Mutational analysis of a minibinder against a fungal S1 motif protein

The target was an S1 motif domain-containing protein from Pezizomycotina, possibly a single domain of it. Its site combined hydrophobic strand residues with loops bearing acidic side chains and prolines.

Target sequence: MAANDIPSTTVPGKPLGSSSKYAAGAGTHIYEGNVVSSLLGYVTVTAPAKAPGPSKRLNKITASQPEQLPTISVARHRDGRKREILPDVNNIVLARVVRLMPKQAIVVIQQVGDTVLQTEWQGVIRVQDVRATEKDKVKIHESFKPGDIVKAQVISLGDQANYYLSTAANDLGVIMATSEAGNDMLPISWKEYKDPETGLGELRKVAKPN

Starting minibinder of 73 residues: GYDDMSDEPLNPEEIRQKHMDTAKEYAKIFKGSEYLLRRFLRAYARFLAEKHGLSKEEEQALVDEAFDYLISQ

Predicted structure:
Amino acid sequence: MAANDIPSTTVPGKPLGSSSKYAAGAGTHIYEGNVVSSLLGYVTVTAPAKAPGPSKRLNKITASQPEQLPTISVARHRDGRKREILPDVNNIVLARVVRLMPKQAIVVIQQVGDTVLQTEWQGVIRVQDVRATEKDKVKIHESFKPGDIVKAQVISLGDQANYYLSTAANDLGVIMATSEAGNDMLPISWKEYKDPETGLGELRKVAKPN
Amino acid sequence: GYDDMSDEPLNPEEIRQKHMDTAKEYAKIFKGSEYLLRRFLRAYARFLAEKHGLSKEEEQALVDEAFDYLISQ
């Protein structure tokens, strides 16, 4: 069977190619002289790798070859799908503010560390988690507005609906804000952004850049 | 940081350098999002243009130069 005849999808038990022509990769096994799928999924054929460095003697299995054959693999998901990172306690995240409530801001987590997520996860910044000091003076509507991008730390995995986040560090808080007039603003202090078009300031919990 | 809001007069080369230095600082925050980086660069260029009387062409040049440099890193 030529390599171009190998199907793009397969089911468990289907022969995919001769074990004399192909090495068995992930999701496959050798049976009766053939590379056979172990999974329902997507088939890939990978070019032979270069010989490894000093290697153990591993070729007691008759179908095994040290690296000179193309490899057939089967995966449950299409190639290019990556294992998505989920937010976890202590991670630094970027989140967009969705709506405000008197004692909390509702956000969606869009990024964990440097990784943009494919799935948005809901989070909450409670009024007690906005600042480390002067917590009794915090007002949600003076800290965040819908549409803001907030740098925050995950402090709890929460319940099934929400991660809990904190901006109670100087380098956490709003990193991008849009004014009432619709203009992107620049931070001018620890508590204020300024609209460069109108010259008007708006209160935010500002993330210190360094 | 906050001290970029000073009223000190700047010549064109100093304005360009100030925009670039601030852009480099904030680029670390916006890793992974060229969209957010570009938004920030435009906002800061707009601020400098208003403060120092830059033309629209000069303002756009600040954005383009900083963005092109930062994405090439």

The binder's first two helices covered target I175, M176 and L186, with target D184 and E197 alongside, while its N-terminal loop lay against target I188 to W190. Each variant was ranked against the template, the best design up to that step. All structures and outcomes were computed rather than measured, with each effect judged by comparing how well the predicted interfaces scored.

1. R46N, in helix 2, was predicted to be tolerated, and the template stayed unchanged. Arginine had rested on target P196 and formed a salt bridge with target E197. Asparagine still reached the proline and hydrogen-bonded to the glutamate, although binder E50 now lay near that like charge. A neutral polar contact could apparently replace the ion pair.

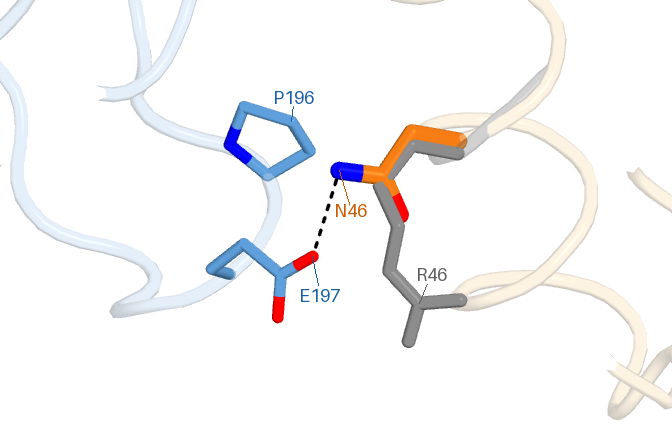
R46N beside target P196 and E197, with the old side chain in gray, the new one in orange and target residues in blue. Dashes in these pictures mark polar contacts in a single prediction; the description keeps to bonds found in a majority of the models.

2. R39N, also in helix 2, came out far behind in the prediction. Arginine had lain against target M176, hydrogen-bonded to target T178 and paired with target D184. The variant could not be placed reliably, but asparagine, short and uncharged, probably could not span these partners.

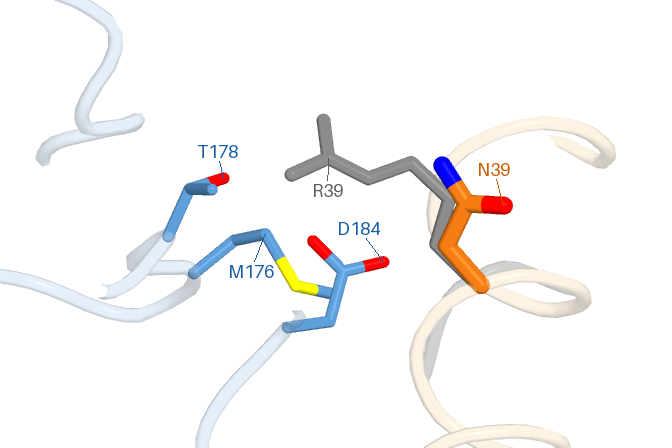
R39N overlaid on the template's pose, with target M176, T178 and D184.

3. R39E was predicted to be severely damaging. It put a negative charge where arginine had formed a salt bridge with target D184. Repulsion is plausible, although no dependable binding geometry emerged, and the neutral asparagine suggested that losing arginine was costly in itself.

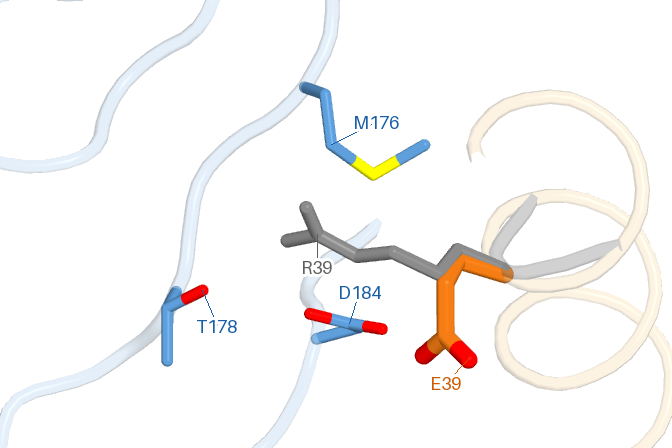
R39E overlaid on the template's pose, with target M176, T178 and D184.

4. K31Y, in the loop after helix 1, and L36M, in helix 2, together fell behind in the prediction. Lysine had formed a salt bridge with target D114, and leucine had touched target I149. Either the lost charge or the more flexible methionine might have been responsible, but the new contacts were uncertain.

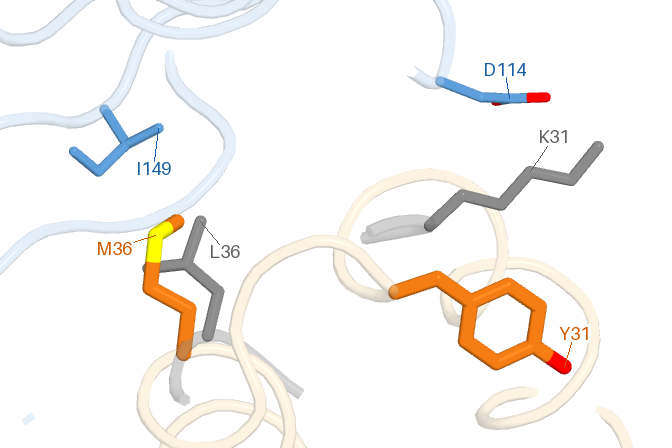
K31Y and L36M with target D114 and I149.

5. R46L was predicted to be damaging, and left the binder's placement in doubt. Unlike arginine or asparagine, leucine cannot hydrogen-bond through its side chain, which suggested that target E197 needed a polar partner at this position.

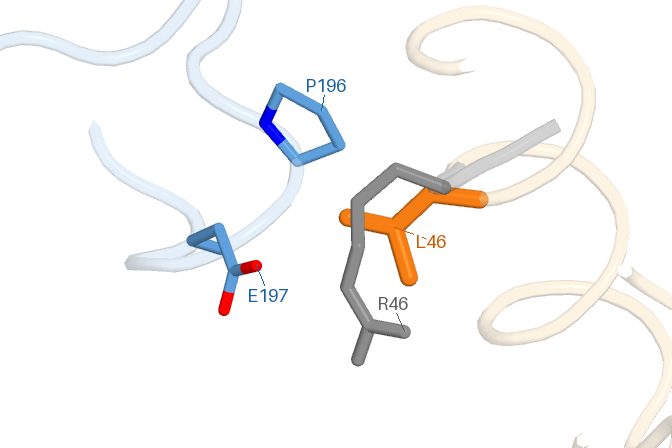
R46L beside target P196 and E197.

6. The prediction placed Y2Q with Y26F behind the template. Binder Y2, in the N-terminal loop, had spread over target I188, S189, W190 and V206, while binder Y26, in helix 1, had met target P209. One mutation removed an aromatic ring and the other a hydroxyl. Their effects could not be separated, and the modelled complex was unreliable.

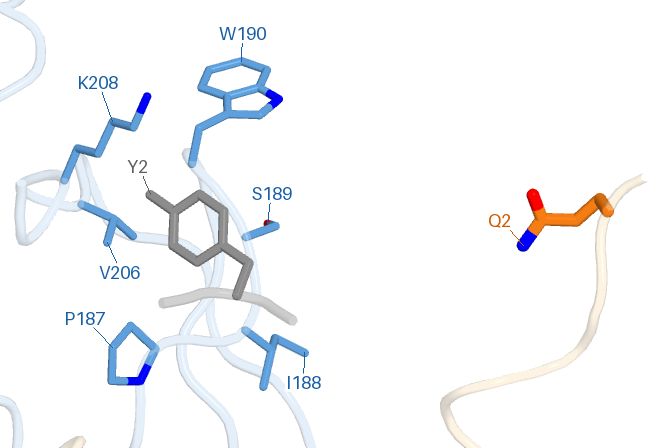
Y2Q overlaid on the template's pose, with target P187 to W190, V206 and K208.

7. F30I and A43F together were predicted to be highly damaging. Binder F30, in helix 1, had covered target I175 and M176, and binder A43, in helix 2, had sat against target D184. No trustworthy arrangement was obtained. The smaller isoleucine may have left a gap, the new ring may have crowded the target, or both.

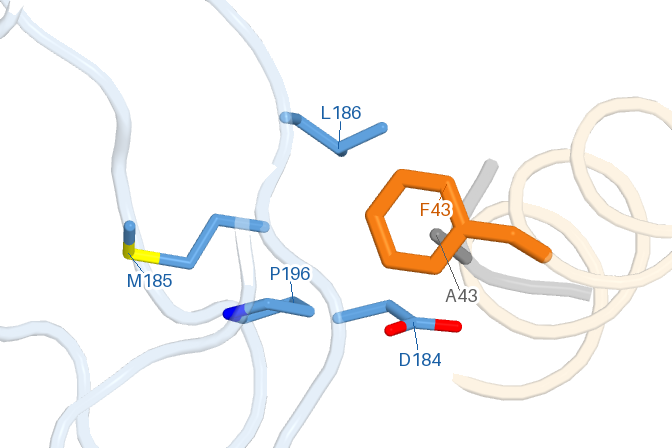
A43F with target D184, M185, L186 and P196.

8. With R39I, the design came out far behind in the prediction and had no well-defined position on the target. Isoleucine could in principle suit target M176, but it offers no polar group to target T178 or D184. Polar, acidic and hydrophobic replacements had all fared badly, implying a need for arginine's combination of reach and positive charge.

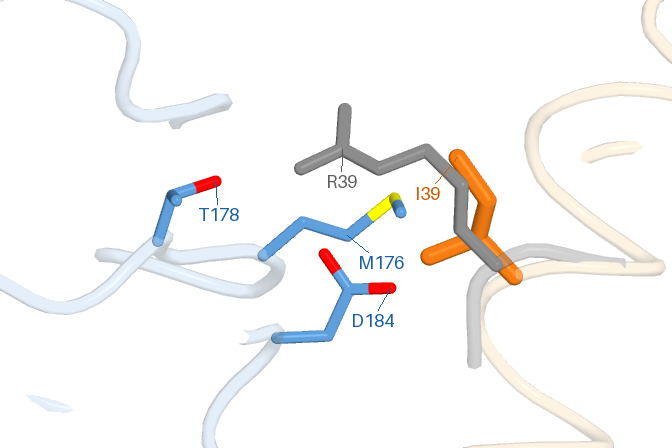
R39I with target M176, T178 and D184.

9. S33N, in the loop between helices 1 and 2, was predicted to be advantageous and entered the template. Serine had made no persistent contact, whereas asparagine hydrogen-bonded to target Q111 and touched target V116. Its longer amide side chain probably bridged a distance that the hydroxyl could not.

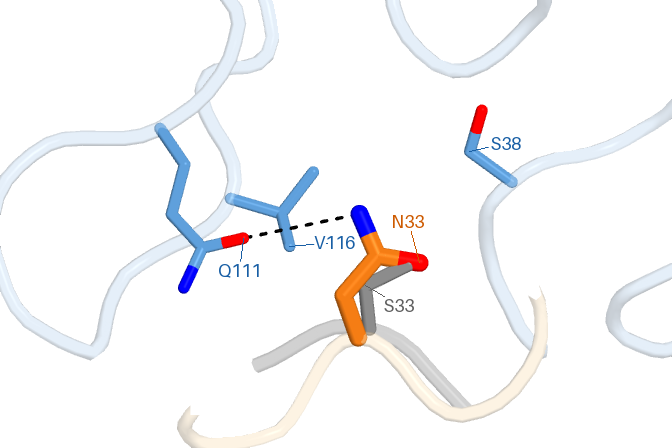
S33N with target S38, Q111 and V116, the earlier binder overlaid on the new pose.

10. D3I, in the N-terminal loop, came out far ahead in the prediction and was carried forward. Aspartate had lacked a stable partner. Isoleucine settled against target L186 and P187, and its backbone hydrogen-bonded to that of the proline. Binder M5, Y26 and I29 gained contacts with target K194, P187 and P209, respectively, while binder N33 left target V116. Covering the nonpolar patch probably anchored the loop.

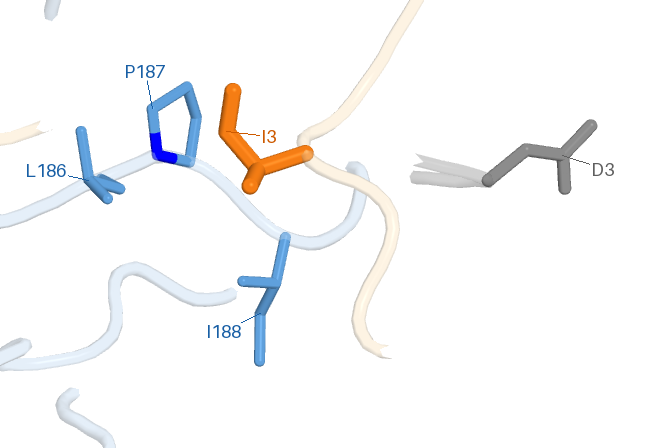
D3I with target L186, P187 and I188, the earlier binder overlaid on the new pose.

11. I3L was predicted to be damaging. Leucine kept isoleucine's partners and backbone hydrogen bond, and even reached target I188, although packing was lost between binder Y26 and target P187 and between binder R39 and target D184. These contacts did not clearly explain the result. Isoleucine's β-branched shape may have better suited an extended backbone beside the target strand.

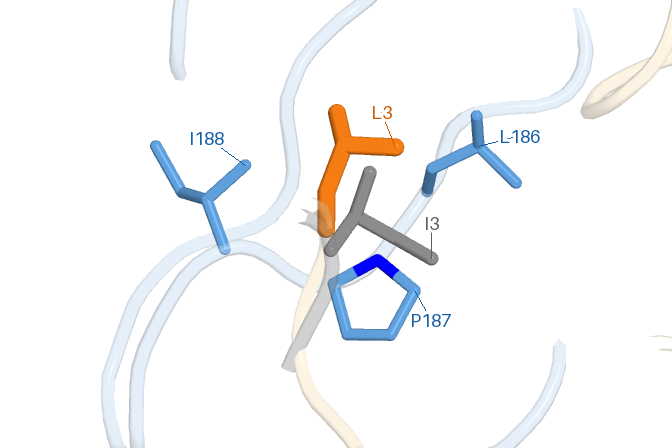
I3L with target L186, P187 and I188.

12. I3Q finished far behind in the prediction. Glutamine only grazed target P187, losing both the backbone hydrogen bond and the contact with target L186. Packing by binder Y26, I29 and R39 also diminished, and a new hydrogen bond from binder Y2 to the backbone of target W190 did not compensate. Like aspartate, glutamine seemed too polar for this patch.

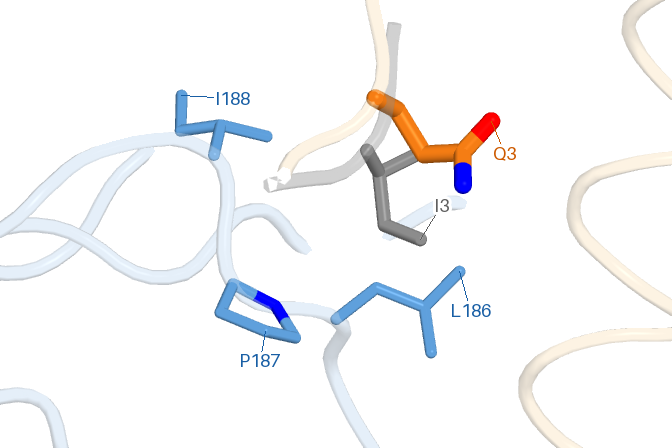
I3Q with target L186, P187 and I188.

13. Combining E25Y, in helix 1, with R46L was predicted to be damaging. Tyrosine lay against target P209 and N210, which glutamate had only brushed in this template. Leucine retained target P196 but gave up the salt bridge to target E197. Since R46L alone had fallen behind in step 5, it was the likelier cause, and the effect of E25Y remained unknown.

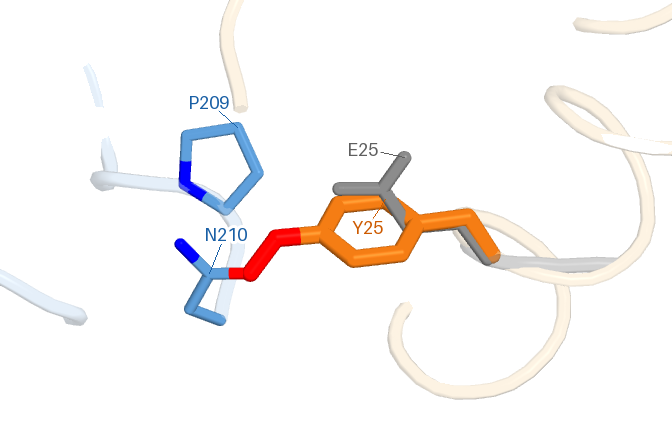
E25Y with target P209 and N210, the earlier binder overlaid on the new pose.

14. K28P, in helix 1, and E50L, in helix 2, came out ahead in the prediction, and both joined the template. Neither original residue had engaged the target consistently, and nor did the proline, which usually strains a helix. Leucine leaned on target E197 and removed a nearby negative charge, a plausible benefit, although neither mutation was tested alone. Among other shifts, binder M5 gained target L186, binder R46 lost target P196, and binder K31 approached the like charge of target K151.

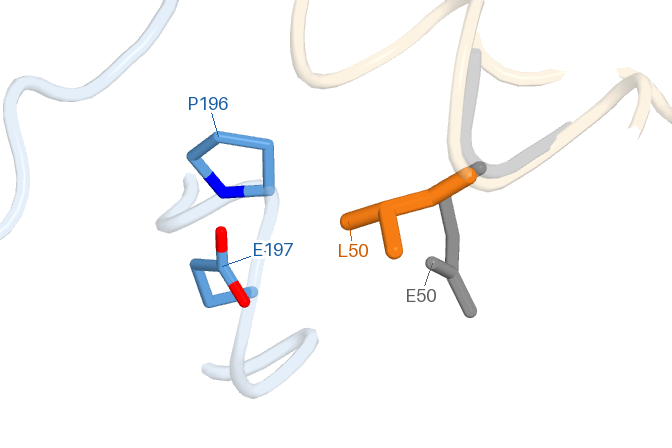
E50L beside target P196 and E197.

15. Y2T paired with L50R dropped behind in the prediction. Tyrosine had stretched across target P187 to W190, V206, K208 and P209, whereas threonine reached only I188 and S189. Arginine added a salt bridge to target E197 and hydrogen bonds to the backbone of target P196 and E197. The lost aromatic surface may have outweighed these gains, but the pair left that unproven.

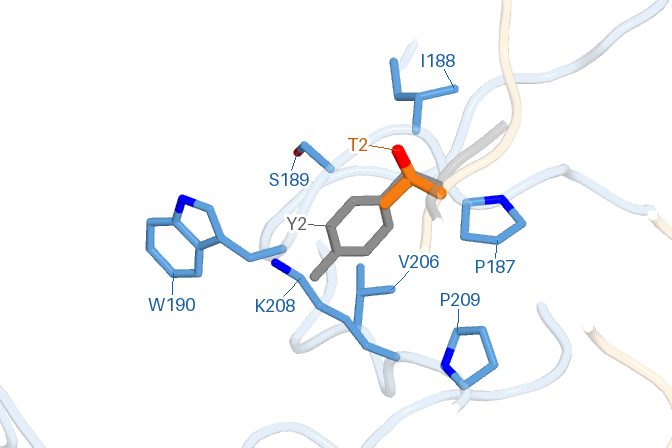
Y2T with target P187 to W190, V206, K208 and P209.

16. Y26I came out about level in the prediction, so the template kept tyrosine. Isoleucine held the contact with target P209 and lost the one with target P187, suggesting that a smaller hydrophobic side chain was sufficient here.

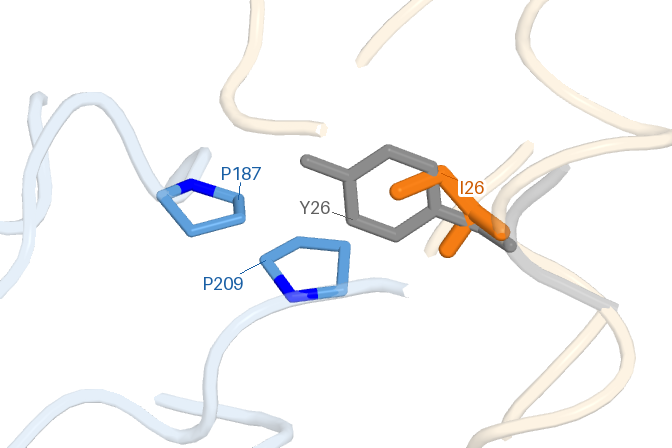
Y26I with target P187 and P209.

The top-ranked design carried D3I, K28P, S33N and E50L. It came out far ahead of the start in the prediction, with a confidently modelled interface.

Final sequence: GYIDMSDEPLNPEEIRQKHMDTAKEYAPIFKGNEYLLRRFLRAYARFLALKHGLSKEEEQALVDEAFDYLISQ

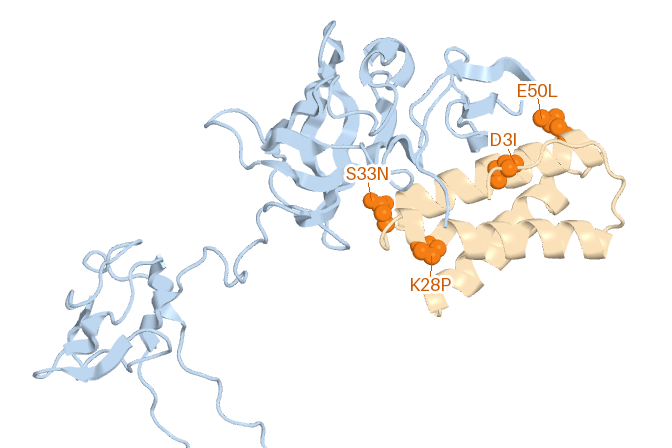
The final complex, with the target in pale blue, the binder in pale orange and the side chains that differ from the start as orange spheres.

Overall, the predictions favored a binder that covered target L186 and P187 with nonpolar side chains and supplied polar partners around them. The clearest preferences were isoleucine at binder position 3, on that patch, and arginine at 39, spanning target M176, T178 and D184. They also favored asparagine at 33 for target Q111, and a hydrogen-bond donor, arginine or asparagine, at 46 for target E197. Position 26 accepted tyrosine or isoleucine. Evidence from paired mutations, and therefore less certain, supported aromatic rings at 2 and 30, a small residue at 43, lysine at 31 with leucine at 36, and proline at 28 with leucine at 50. Binder F40, Y44 and F47 also covered target L186 but were never varied. The predictions argued most strongly against replacing binder R39 or putting a polar or acidic residue at 3, and also against leucine at 3 or 46.